Mutating an antibody Fv against a Methanoregula Fido domain protein

The target was a Fido domain-containing protein from an unclassified Methanoregula.

Target sequence: MKNLTVEQVEAVHRRLIEEAHGDTRVVSEANLLQMVFRANMTENGVLRASLVFWSLCAFPAFREGNERIALAMAEQVLADNGYCITGDRSALLVLARRIREYSAEPEDIDQWMIDNTRIVFER

Starting Fv: VH: EVKLVESGGGLVQPGGSLTLSCATSGFTFSLKAMYWVRQTPEKRLEWVAYIKLMTGRTYYSDAVKGRFTISRDNAKNTLFLQMSRLKSEDTAVYYCARLINFRLDYWGQGTSVTVSS VL: DVVMTQTPLSLPVSLGDQASISCRSSQSDLYSDASLFLHWYLQKPGQSPKLLIYKASDRASGVPDRFSGSGSGTDFTLKISRVEAEDLGVYFCSQGLQTPSITFGGGTKLEIK

Backbone model:
């Protein structure tokens, strides 16, 4: 399983925000480093994607686009590990709002990912 | 095929105790959050208790909080509801149900609990 | 504190009729995607409830296309285009905006005239 890097996350974020002419500023490099460290310690690809989504929503690292980067990076982690999302992505946007509003827990993201992903290649 | 089978219901006096079981098969039980839902004699459906998959964290409706305990044995694929200090208002058919994507996609057949003197 | 109001409580029909059941949520519509949490269950006589419609409009596996759901915000509708004998029973809507809380409507009994 390939390690995630802060540079990768920042590059994806810049791409997403440039299209909207938004602010690409990183406001907490510490949050990014901590998320990347925890993600790389997570061996299960589905649970790694869940942790990435949770962390970027719960501990914002960017001036704007934290929920968008959370979804994009979770999908990237899933794809890199041979998974795809099978469910409705709009549910992840609801979960992101619940995280922001302190009404979701990390396990809620885990449950959704387990129920809404499948393997698309075998090793 | 998914199967959920409740058992342990019966007649009990007010203040008594009862433990319900829900045997599961046809899915990976340890990876699913589970509910107990009850149907009153008036046919109203009410959620009772909820247990998460990983942490096993438990939640209860206000009507049963402090009296009921939901638990799971993942090795035996079995969900439990320990009920104590039962009241006449607890008379209902009790269902276990599997949570997927904010909905209860499979329900058991139910087990009847009657609390009367 | 959400209250789900179903109307009618009893719906007598002849076989082949169209049937329409309403479900209204008491919560204000602060979320444009409230339908993600709105589901319909059918409890046939002597059976447990079974998922019929989820996310307001999506049919569960094996549910015939004569069942359709619609609505948004606080007002939702279940329609049966041509009632068959197997459709008889009690229909419940539910909404669970905040896990673990699930609120069910009071039920609508679909029965033969």
């Amino acid at each position: 399983m390939k390690n995630l890097t802060v540079e990768q996350v920042e590059a994806v974020h810049r791409r997403l925000i440039e299209e909207a002419h938004g602010d690409t500023r990183v406001v907490s490099e510490a949050n990014l480093l901590q998320m990347v460290f925890r993600a790389n310690m997570t061996e299960n690809g589905v649970l790694r994607a869940s942790l990435v989504f949770w962390s970027l929503c719960a501990f914002p690292a960017f001036r704007e686009g934290n929920e968008r980067i959370a979804l994009a990076m979770a999908e990237q982690v899933l794809a890199d590990n041979g998974y795809c999302i099978t469910g409705d992505r709009s549910a992840l946007l609801v979960l992101a709002r619940r995280i922001r509003e302190y009404s979701a827990e990390p396990e809620d993201i885990d449950q959704w990912m387990i129920d809404n992903t499948r393997i698309v290649f075998e090793r | 095929e998914v199967k959920l089978v409740e058992s342990g219901g019966g007649l009990v006096q007010p203040g008594g105790s009862l433990t319900l079981s829900c045997a599961t098969s046809g899915f990976t039980f340890s990876l699913k959050a589970m509910y107990w839902v009850r149907q009153t004699p008036e046919k109203r459906l009410e959620w009772v208790a909820y247990i998460k998959l990983m942490t096993g964290r438990t939640y209860y409706s206000d009507a049963v909080k402090g009296r009921f305990t939901i638990s799971r044995d993942n090795a035996k694929n079995t969900l439990f509801l320990q009920m104590s200090r039962l009241k006449s208002e607890d008379t209902a058919v009790y269902y276990c149900a599997r949570l997927i994507n904010f909905r209860l996609d499979y329900w058991g057949q139910g087990t009847s609990v009657t609390v009367s003197s | 504190d959400v209250v789900m109001t179903q109307t009618p409580l009893s719906l007598p029909v002849s076989l082949g009729d169209q049937a329409s059941i309403s479900c209204r949520s008491s919560q204000s519509d602060l979320y444009s995607d409230a339908s993600l949490f709105l589901h319909w269950y059918l409890q046939k006589p002597g059976q447990s409830p079974k998922l019929l419609i989820y996310k307001a409009s999506d049919r569960a596996s094996g549910v015939p296309d004569r069942f359709s759901g619609s609505g948004s915000g606080t007002d939702f509708t279940l329609k049966i285009s041509r009632v068959e004998a197997e459709d008889l029973g009690v229909y419940f809507c539910s909404q669970g905006l905040q896990t673990p809380s699930i609120t069910f409507g009071g039920g609508t009994k679909l029965e033969i005239k």

Numbering runs sequentially along each chain; residues marked heavy or light are the antibody's, and all others are the target's. All structures and binding effects here are model predictions, not experimental findings.

The starting design sat on a largely helical surface. Its heavy chain faced the acidic stretch from Glu105 to Asp115, with salt bridges from heavy Lys32, Lys52 and Arg57. Its light chain covered Ala91, Val94, Arg97 and Arg98 and reached Asp88 in a loop. Each round was compared with the working design, the best one up to that point.

1. Heavy L31F/K32V changed two CDR-H1 residues: heavy Leu31 had packed on Ile114, and heavy Lys32 had formed a salt bridge with Asp115. In summary, the prediction was a large setback. No reliable binding pose emerged. Valine cannot pair with a carboxylate, which may have mattered, although the bulkier phenylalanine could have contributed.

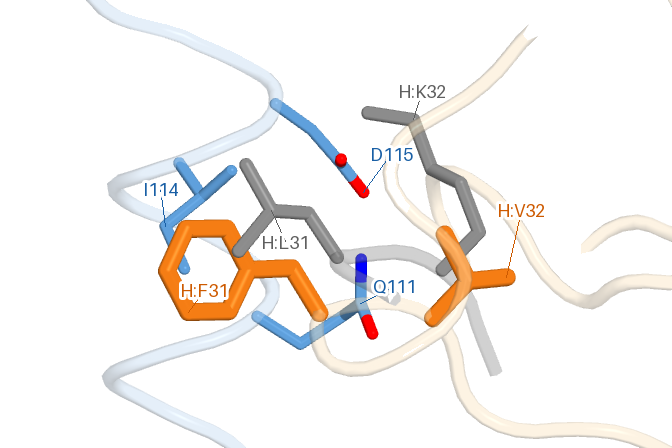
Heavy L31F/K32V beside Gln111, Ile114 and Asp115, with old side chains gray, new ones orange and target residues blue. The close-ups each come from a single predicted structure, whose polar contacts are dashed; the discussion ignores those that don't recur across predictions.

2. Heavy N101F/F102R came with light Y31R/K55I. Heavy Asn101 had hydrogen-bonded to Asn116, and heavy Phe102 had rested on Ala91 and Leu95. Light Tyr31 had contacted Arg97 and Glu101, and light Lys55 had paired with Asp88. The binder ended up with far worse predicted binding and could not be placed with confidence. Losing polar partners and putting a charge against a nonpolar patch were both plausible causes.

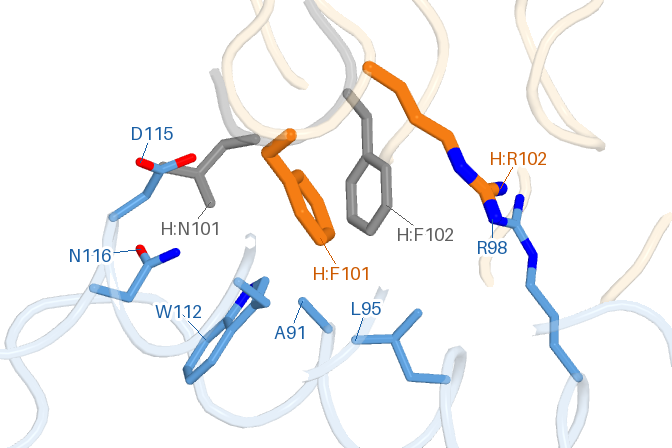
Heavy N101F/F102R, laid onto the earlier pose, near Ala91, Leu95 and Asn116.

3. Heavy L53K/M54R/I100H came with light L36D. Heavy Leu53 had packed on Gln111, heavy Met54 on Leu47, Glu107 and Asp110, heavy Ile100 on Asp115, and light Leu36 on Ala91. The mutant was classified as strongly affinity-reducing in the prediction, and its pose was uncertain. Four nonpolar side chains had become polar or charged together, so none could be singled out.

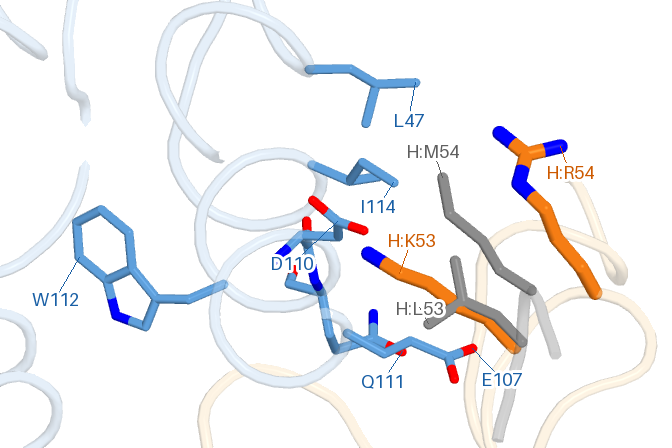
Heavy L53K/M54R, laid onto the earlier pose, near Leu47, Glu107, Asp110 and Gln111.

4. Heavy R57H replaced the CDR-H2 arginine that had formed a salt bridge with Glu105. The modelled complex was likely far looser than with the working design, and no dependable pose was found. Histidine is shorter and mostly uncharged at neutral pH, so this lone mutation suggested that Glu105 needed a long, positive partner here.

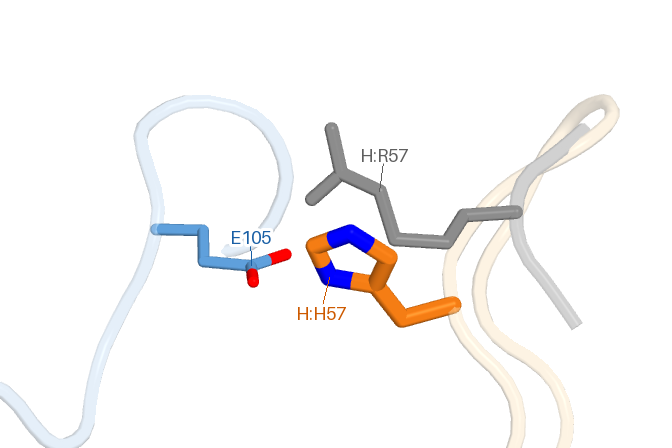
Heavy R57H beside Glu105.

5. Light L97M altered a CDR-L3 residue with a backbone hydrogen bond to Arg98. With this mutation, recognition of the target was predicted to continue about unaltered, and the working design stayed. Light Met97 kept the same bond, as might be expected of a main-chain contact.

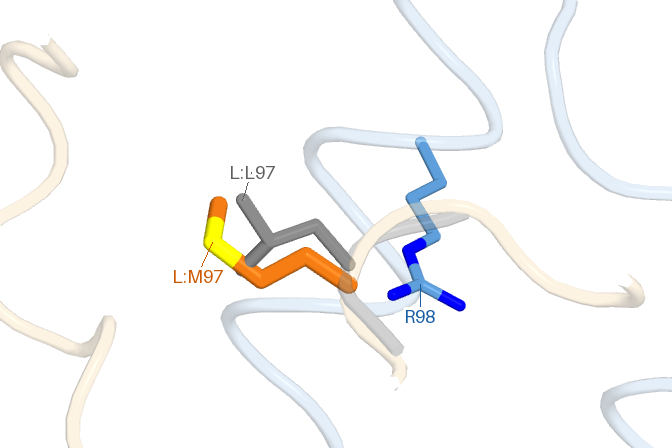
Light L97M beside Arg98.

6. Heavy A33I came with light K55G/G96I/L97I. Heavy Ala33 had grazed Gln111 and light Gly96 had grazed Arg98, while light Lys55 had paired with Asp88 and light Leu97 had bonded to Arg98. On a quick pass, the set seemed to hurt predicted binding badly. The model settled on no clear pose. Branched side chains may have crowded two small sites, and glycine could not supply the charge facing Asp88.

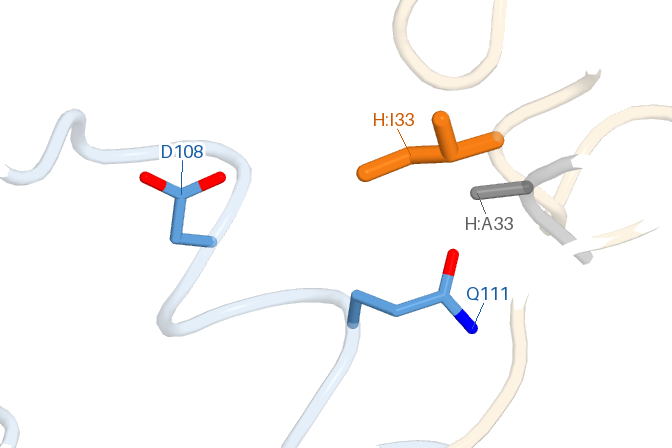
Heavy A33I near Asp108 and Gln111.

7. Heavy K32S/N101S changed the salt-bridge partner of Asp115 and the hydrogen-bond partner of Asn116. The computed result was a large setback, without a trustworthy pose. Serine is polar but was perhaps too short for either job. As in round 1, heavy Lys32 was not tested alone.

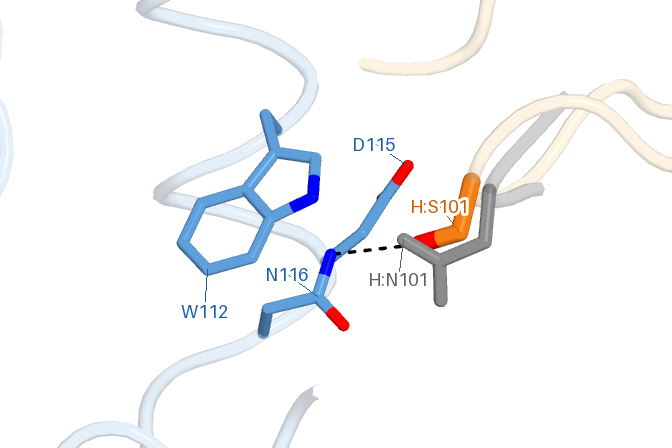
Heavy N101S near Trp112, Asp115 and Asn116.

8. Heavy L99M/I100G lay in CDR-H3, where heavy Leu99 had brushed Asp115 and heavy Ile100 had packed against it. The binder was predicted to bind far worse, and its placement was unresolved. Glycine offers no side chain for packing and may have loosened the loop, though methionine's share was unknown.

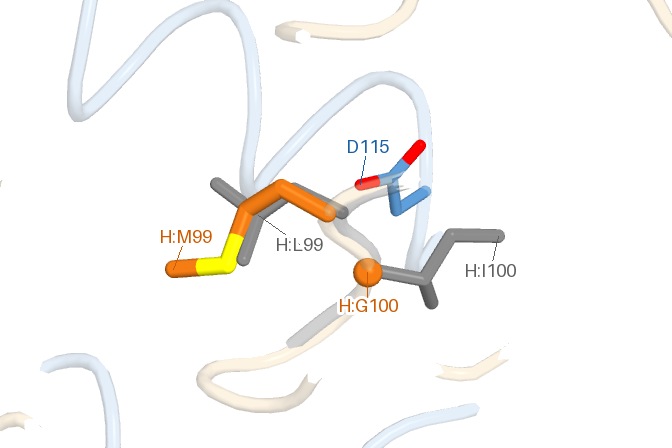
Heavy L99M/I100G, laid onto the earlier pose, beside Asp115.

9. Heavy L53V/I100P came with light K55G/L97A. In that order, the old residues had contacted Gln111, Asp115, Asp88 and Arg98. The predicted classification was strongly affinity-reducing, with no convincing pose. Shorter side chains probably gave up packing and a charge pair, and proline may have distorted CDR-H3.

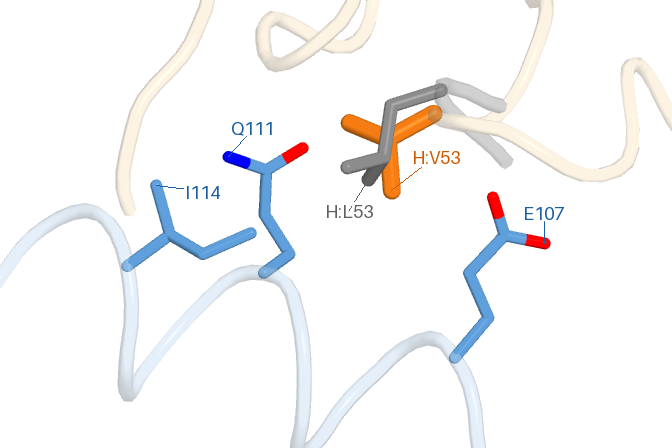
Heavy L53V, laid onto the earlier pose, near Glu107, Gln111 and Ile114.

10. Heavy M54R replaced the methionine that had packed on Leu47, Glu107 and Asp110 and made a backbone hydrogen bond to Glu107. The modelled complex was likely tighter, and this became the working design. Heavy Arg54 only grazed Leu47, while heavy Lys52 and Thr55 lost their contacts with Glu107, so the contacts did not explain the gain. A positive charge may have suited these acidic surroundings. The same mutation had been in round 3, where its companions probably caused the loss.

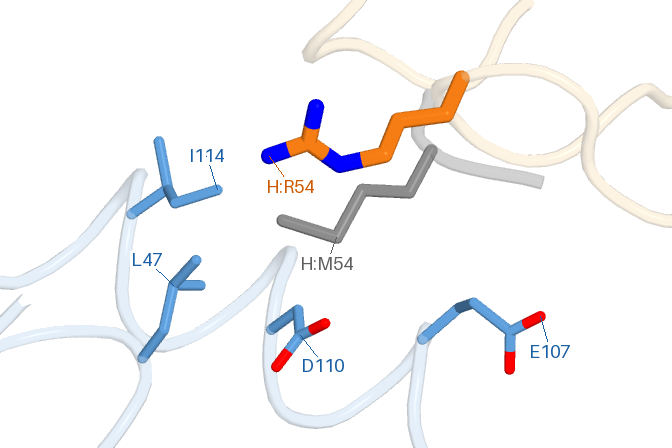
Heavy M54R near Leu47, Glu107 and Asp110.

11. In light L36G/G96Q, light Leu36 had been lightly touching Asp88, Ser90, Ala91 and Val94, and light Gly96 had skimmed Arg98. Recognition was predicted to deteriorate sharply, and no secure pose remained. Such faint contacts explained little; moving glycines into and out of loops may have changed their shapes.

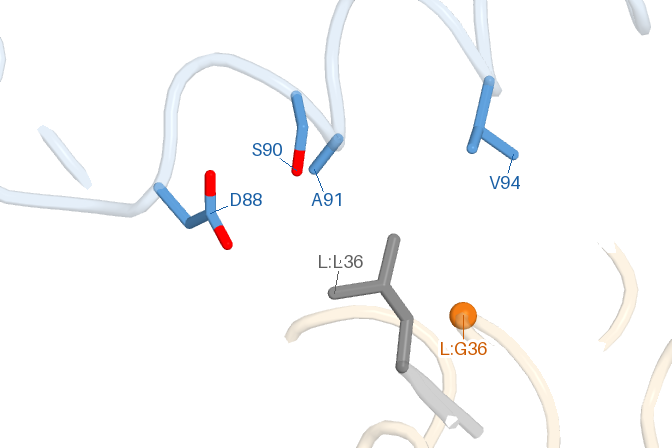
Light L36G near Asp88, Ser90, Ala91 and Val94.

12. Heavy Y50T came with light F37A. Heavy Tyr50 had just reached Gln111, and light Phe37 had packed on Val94. At a glance, the pair seemed very harmful to predicted binding. The pose was again uncertain. Removing the rings may have uncovered Val94 or left neighbouring loops unsupported.

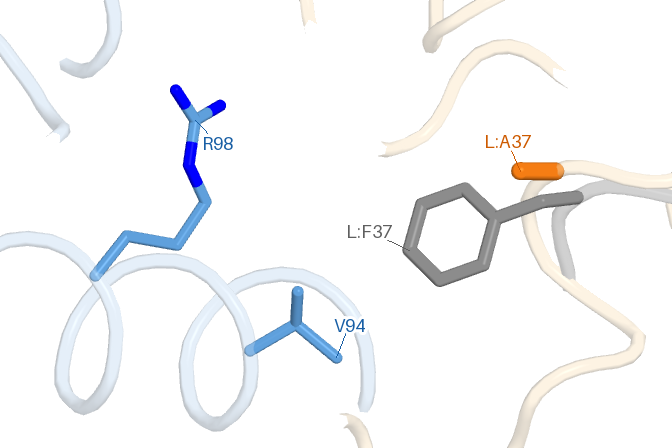
Light F37A near Val94 and Arg98.

13. Heavy T55S came with light L97Y. Heavy Thr55 had by then no steady target contact, and light Leu97 had its backbone bond to Arg98. The prediction amounted to an improvement, and both mutations were carried forward. Heavy Ser55 made no lasting contact either, but light Tyr97 kept the Arg98 bond and added a hydrogen bond to Arg97. Its hydroxyl, which leucine and methionine lack, offered a plausible reason, although the mutations were not separated.

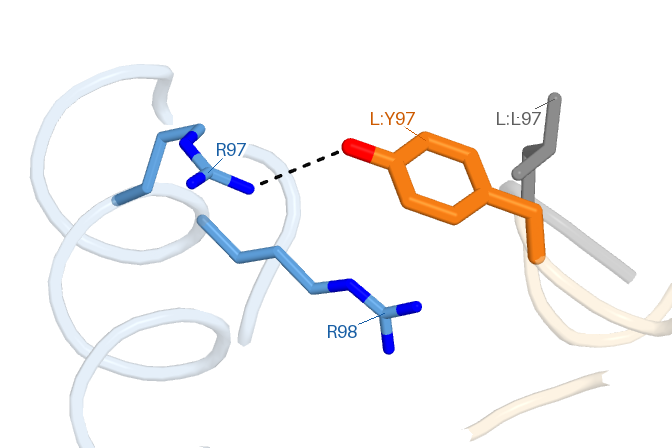
Light L97Y beside Arg97 and Arg98.

14. Heavy L53N came with light T99W. Heavy Leu53 had packed on Glu107 and Gln111, and light Thr99 had only brushed Arg98. The binder ended up binding far worse in the model. Yet heavy Asn53 hydrogen-bonded to Gln111, light Trp99 packed on Arg98 and made a backbone bond to it, and heavy Arg54 and Ser55 gained bonds to Glu107. Lost leucine packing or strain from tryptophan may have outweighed these additions.

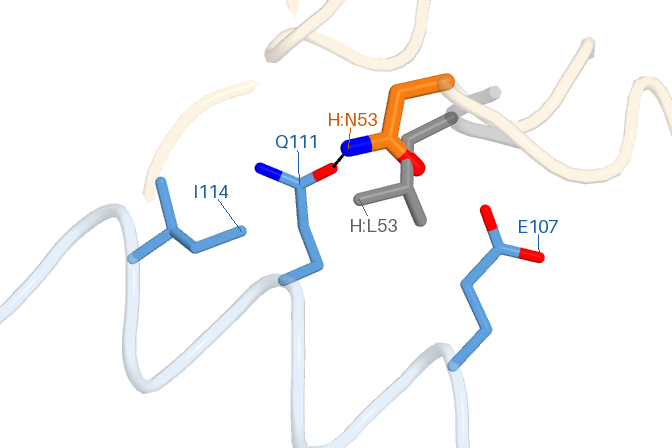
Heavy L53N near Glu107, Gln111 and Ile114.

15. Heavy L31D/T58A/I100F came with light G96S. Heavy Leu31 had packed on Ile114 and heavy Ile100 on Asp115, while heavy Thr58 and light Gly96 had no steady contacts. The mutant was classed as affinity-enhancing in the prediction, and all four mutations entered the working design. Heavy Asp31 stayed on Ile114 and added a backbone hydrogen bond to Gln111, and heavy Phe100 packed on Asp115. Heavy Ala58 and light Ser96 still lacked steady contacts. Elsewhere, heavy Arg54 gained packing on Asp110 and light Leu36 on Asp88, suggesting a better overall fit that no single mutation could claim.

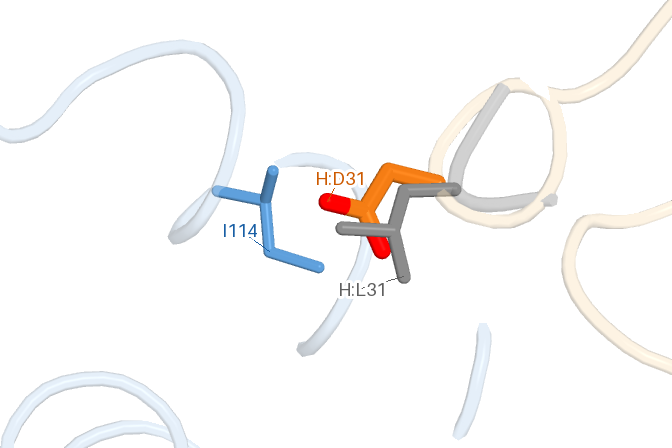
Heavy L31D beside Ile114.

16. Heavy Y59F came with light D33R/L36F/Y97F. Heavy Tyr59 had hydrogen-bonded to Glu105. Light Asp33 had packed on Val94 and paired with Arg97, light Leu36 had packed on Asp88 and Ala91, and light Tyr97 had bonded to Arg97 and Arg98. The modelled complex was likely looser than with the working design. Heavy Phe59 lost Glu105, light Phe97 kept only the Arg98 bond, and light Arg33 bonded to Ser90 instead of its old partners. Light Phe36 retained the leucine's contacts, and light Phe37 gained packing on Arg98. The missing hydroxyls and the reversed charge beside Arg97 were likely costs.

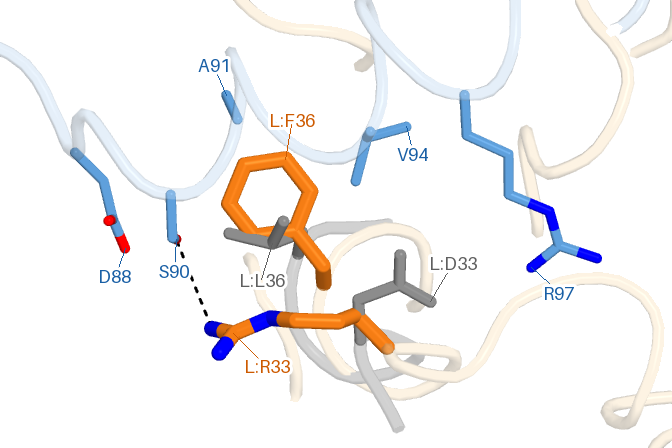
Light D33R/L36F near Asp88, Ser90, Ala91, Val94 and Arg97.

17. Heavy D31S replaced the aspartate that had packed on Ile114 and made a backbone bond to Gln111. Recognition was predicted to deteriorate, so the aspartate stayed. Heavy Ser31 kept the packing but lost the bond, although heavy Lys52, Leu53 and Arg54 gained contacts with Glu107. Aspartate may have held CDR-H1 in a better position for bonding to Gln111.

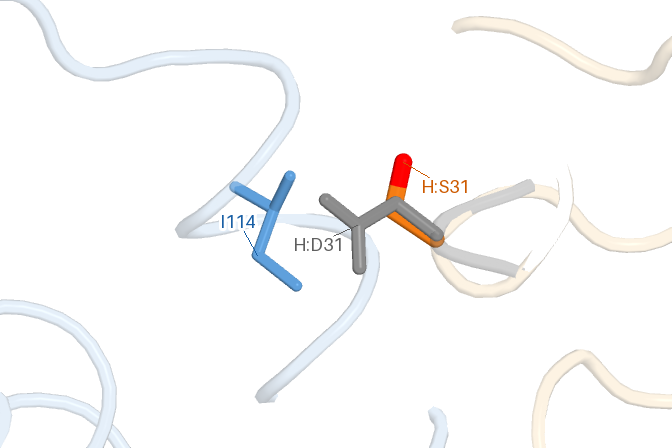
Heavy D31S beside Ile114.

The best design overall came from round 15 and carried heavy L31D/M54R/T55S/T58A/I100F and light G96S/L97Y. Its predicted binding was far better than the start's, and its modelled interface was confident, including a salt bridge from heavy Arg54 to Asp110.

Final Fv: VH: EVKLVESGGGLVQPGGSLTLSCATSGFTFSDKAMYWVRQTPEKRLEWVAYIKLRSGRAYYSDAVKGRFTISRDNAKNTLFLQMSRLKSEDTAVYYCARLFNFRLDYWGQGTSVTVSS VL: DVVMTQTPLSLPVSLGDQASISCRSSQSDLYSDASLFLHWYLQKPGQSPKLLIYKASDRASGVPDRFSGSGSGTDFTLKISRVEAEDLGVYFCSQSYQTPSITFGGGTKLEIK

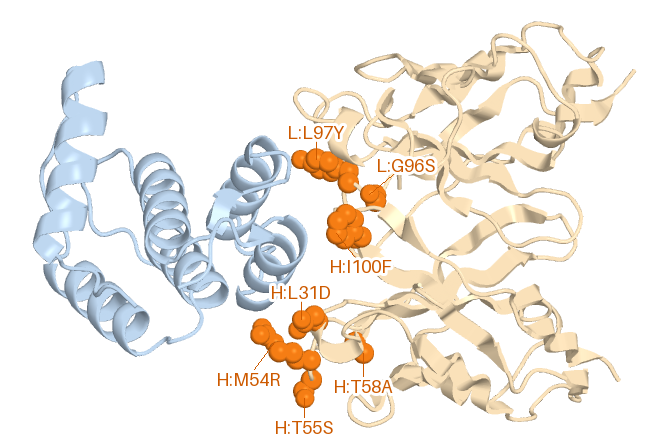
The final complex, with the target pale blue, the binder pale orange and side chains differing from the start as orange spheres.

The predictions favored positive side chains facing the target's acidic residues: heavy Arg57 at Glu105, heavy Lys52 at Glu105 and Asp108, heavy Arg54 at Asp110, heavy Lys32 at Asp115 and light Lys55 at Asp88. Arg97 was best served by an acid and a hydroxyl, from light Asp33 and Tyr97. Hydrogen bonds also ran from heavy Tyr59 to Glu105, heavy Asn101 to Asn116, and heavy Asp31 and Ala33, through backbone, to Gln111. Nonpolar packing came from heavy Leu53 on Glu107 and Gln111, heavy Phe100 on Asp115, light Leu36 on Asp88 and Ala91, and light Phe37 on Val94.

Single mutations supported arginine over histidine at heavy 57, arginine over methionine at heavy 54, and aspartate over serine at heavy 31; the other preferences rested on combined mutations or modelled contacts. On that weaker evidence, the predictions disfavored removing salt bridges, shrinking packing residues, dropping the bonding tyrosine hydroxyls and placing a positive charge beside Arg97. Extra contacts alone did not ensure better predicted binding.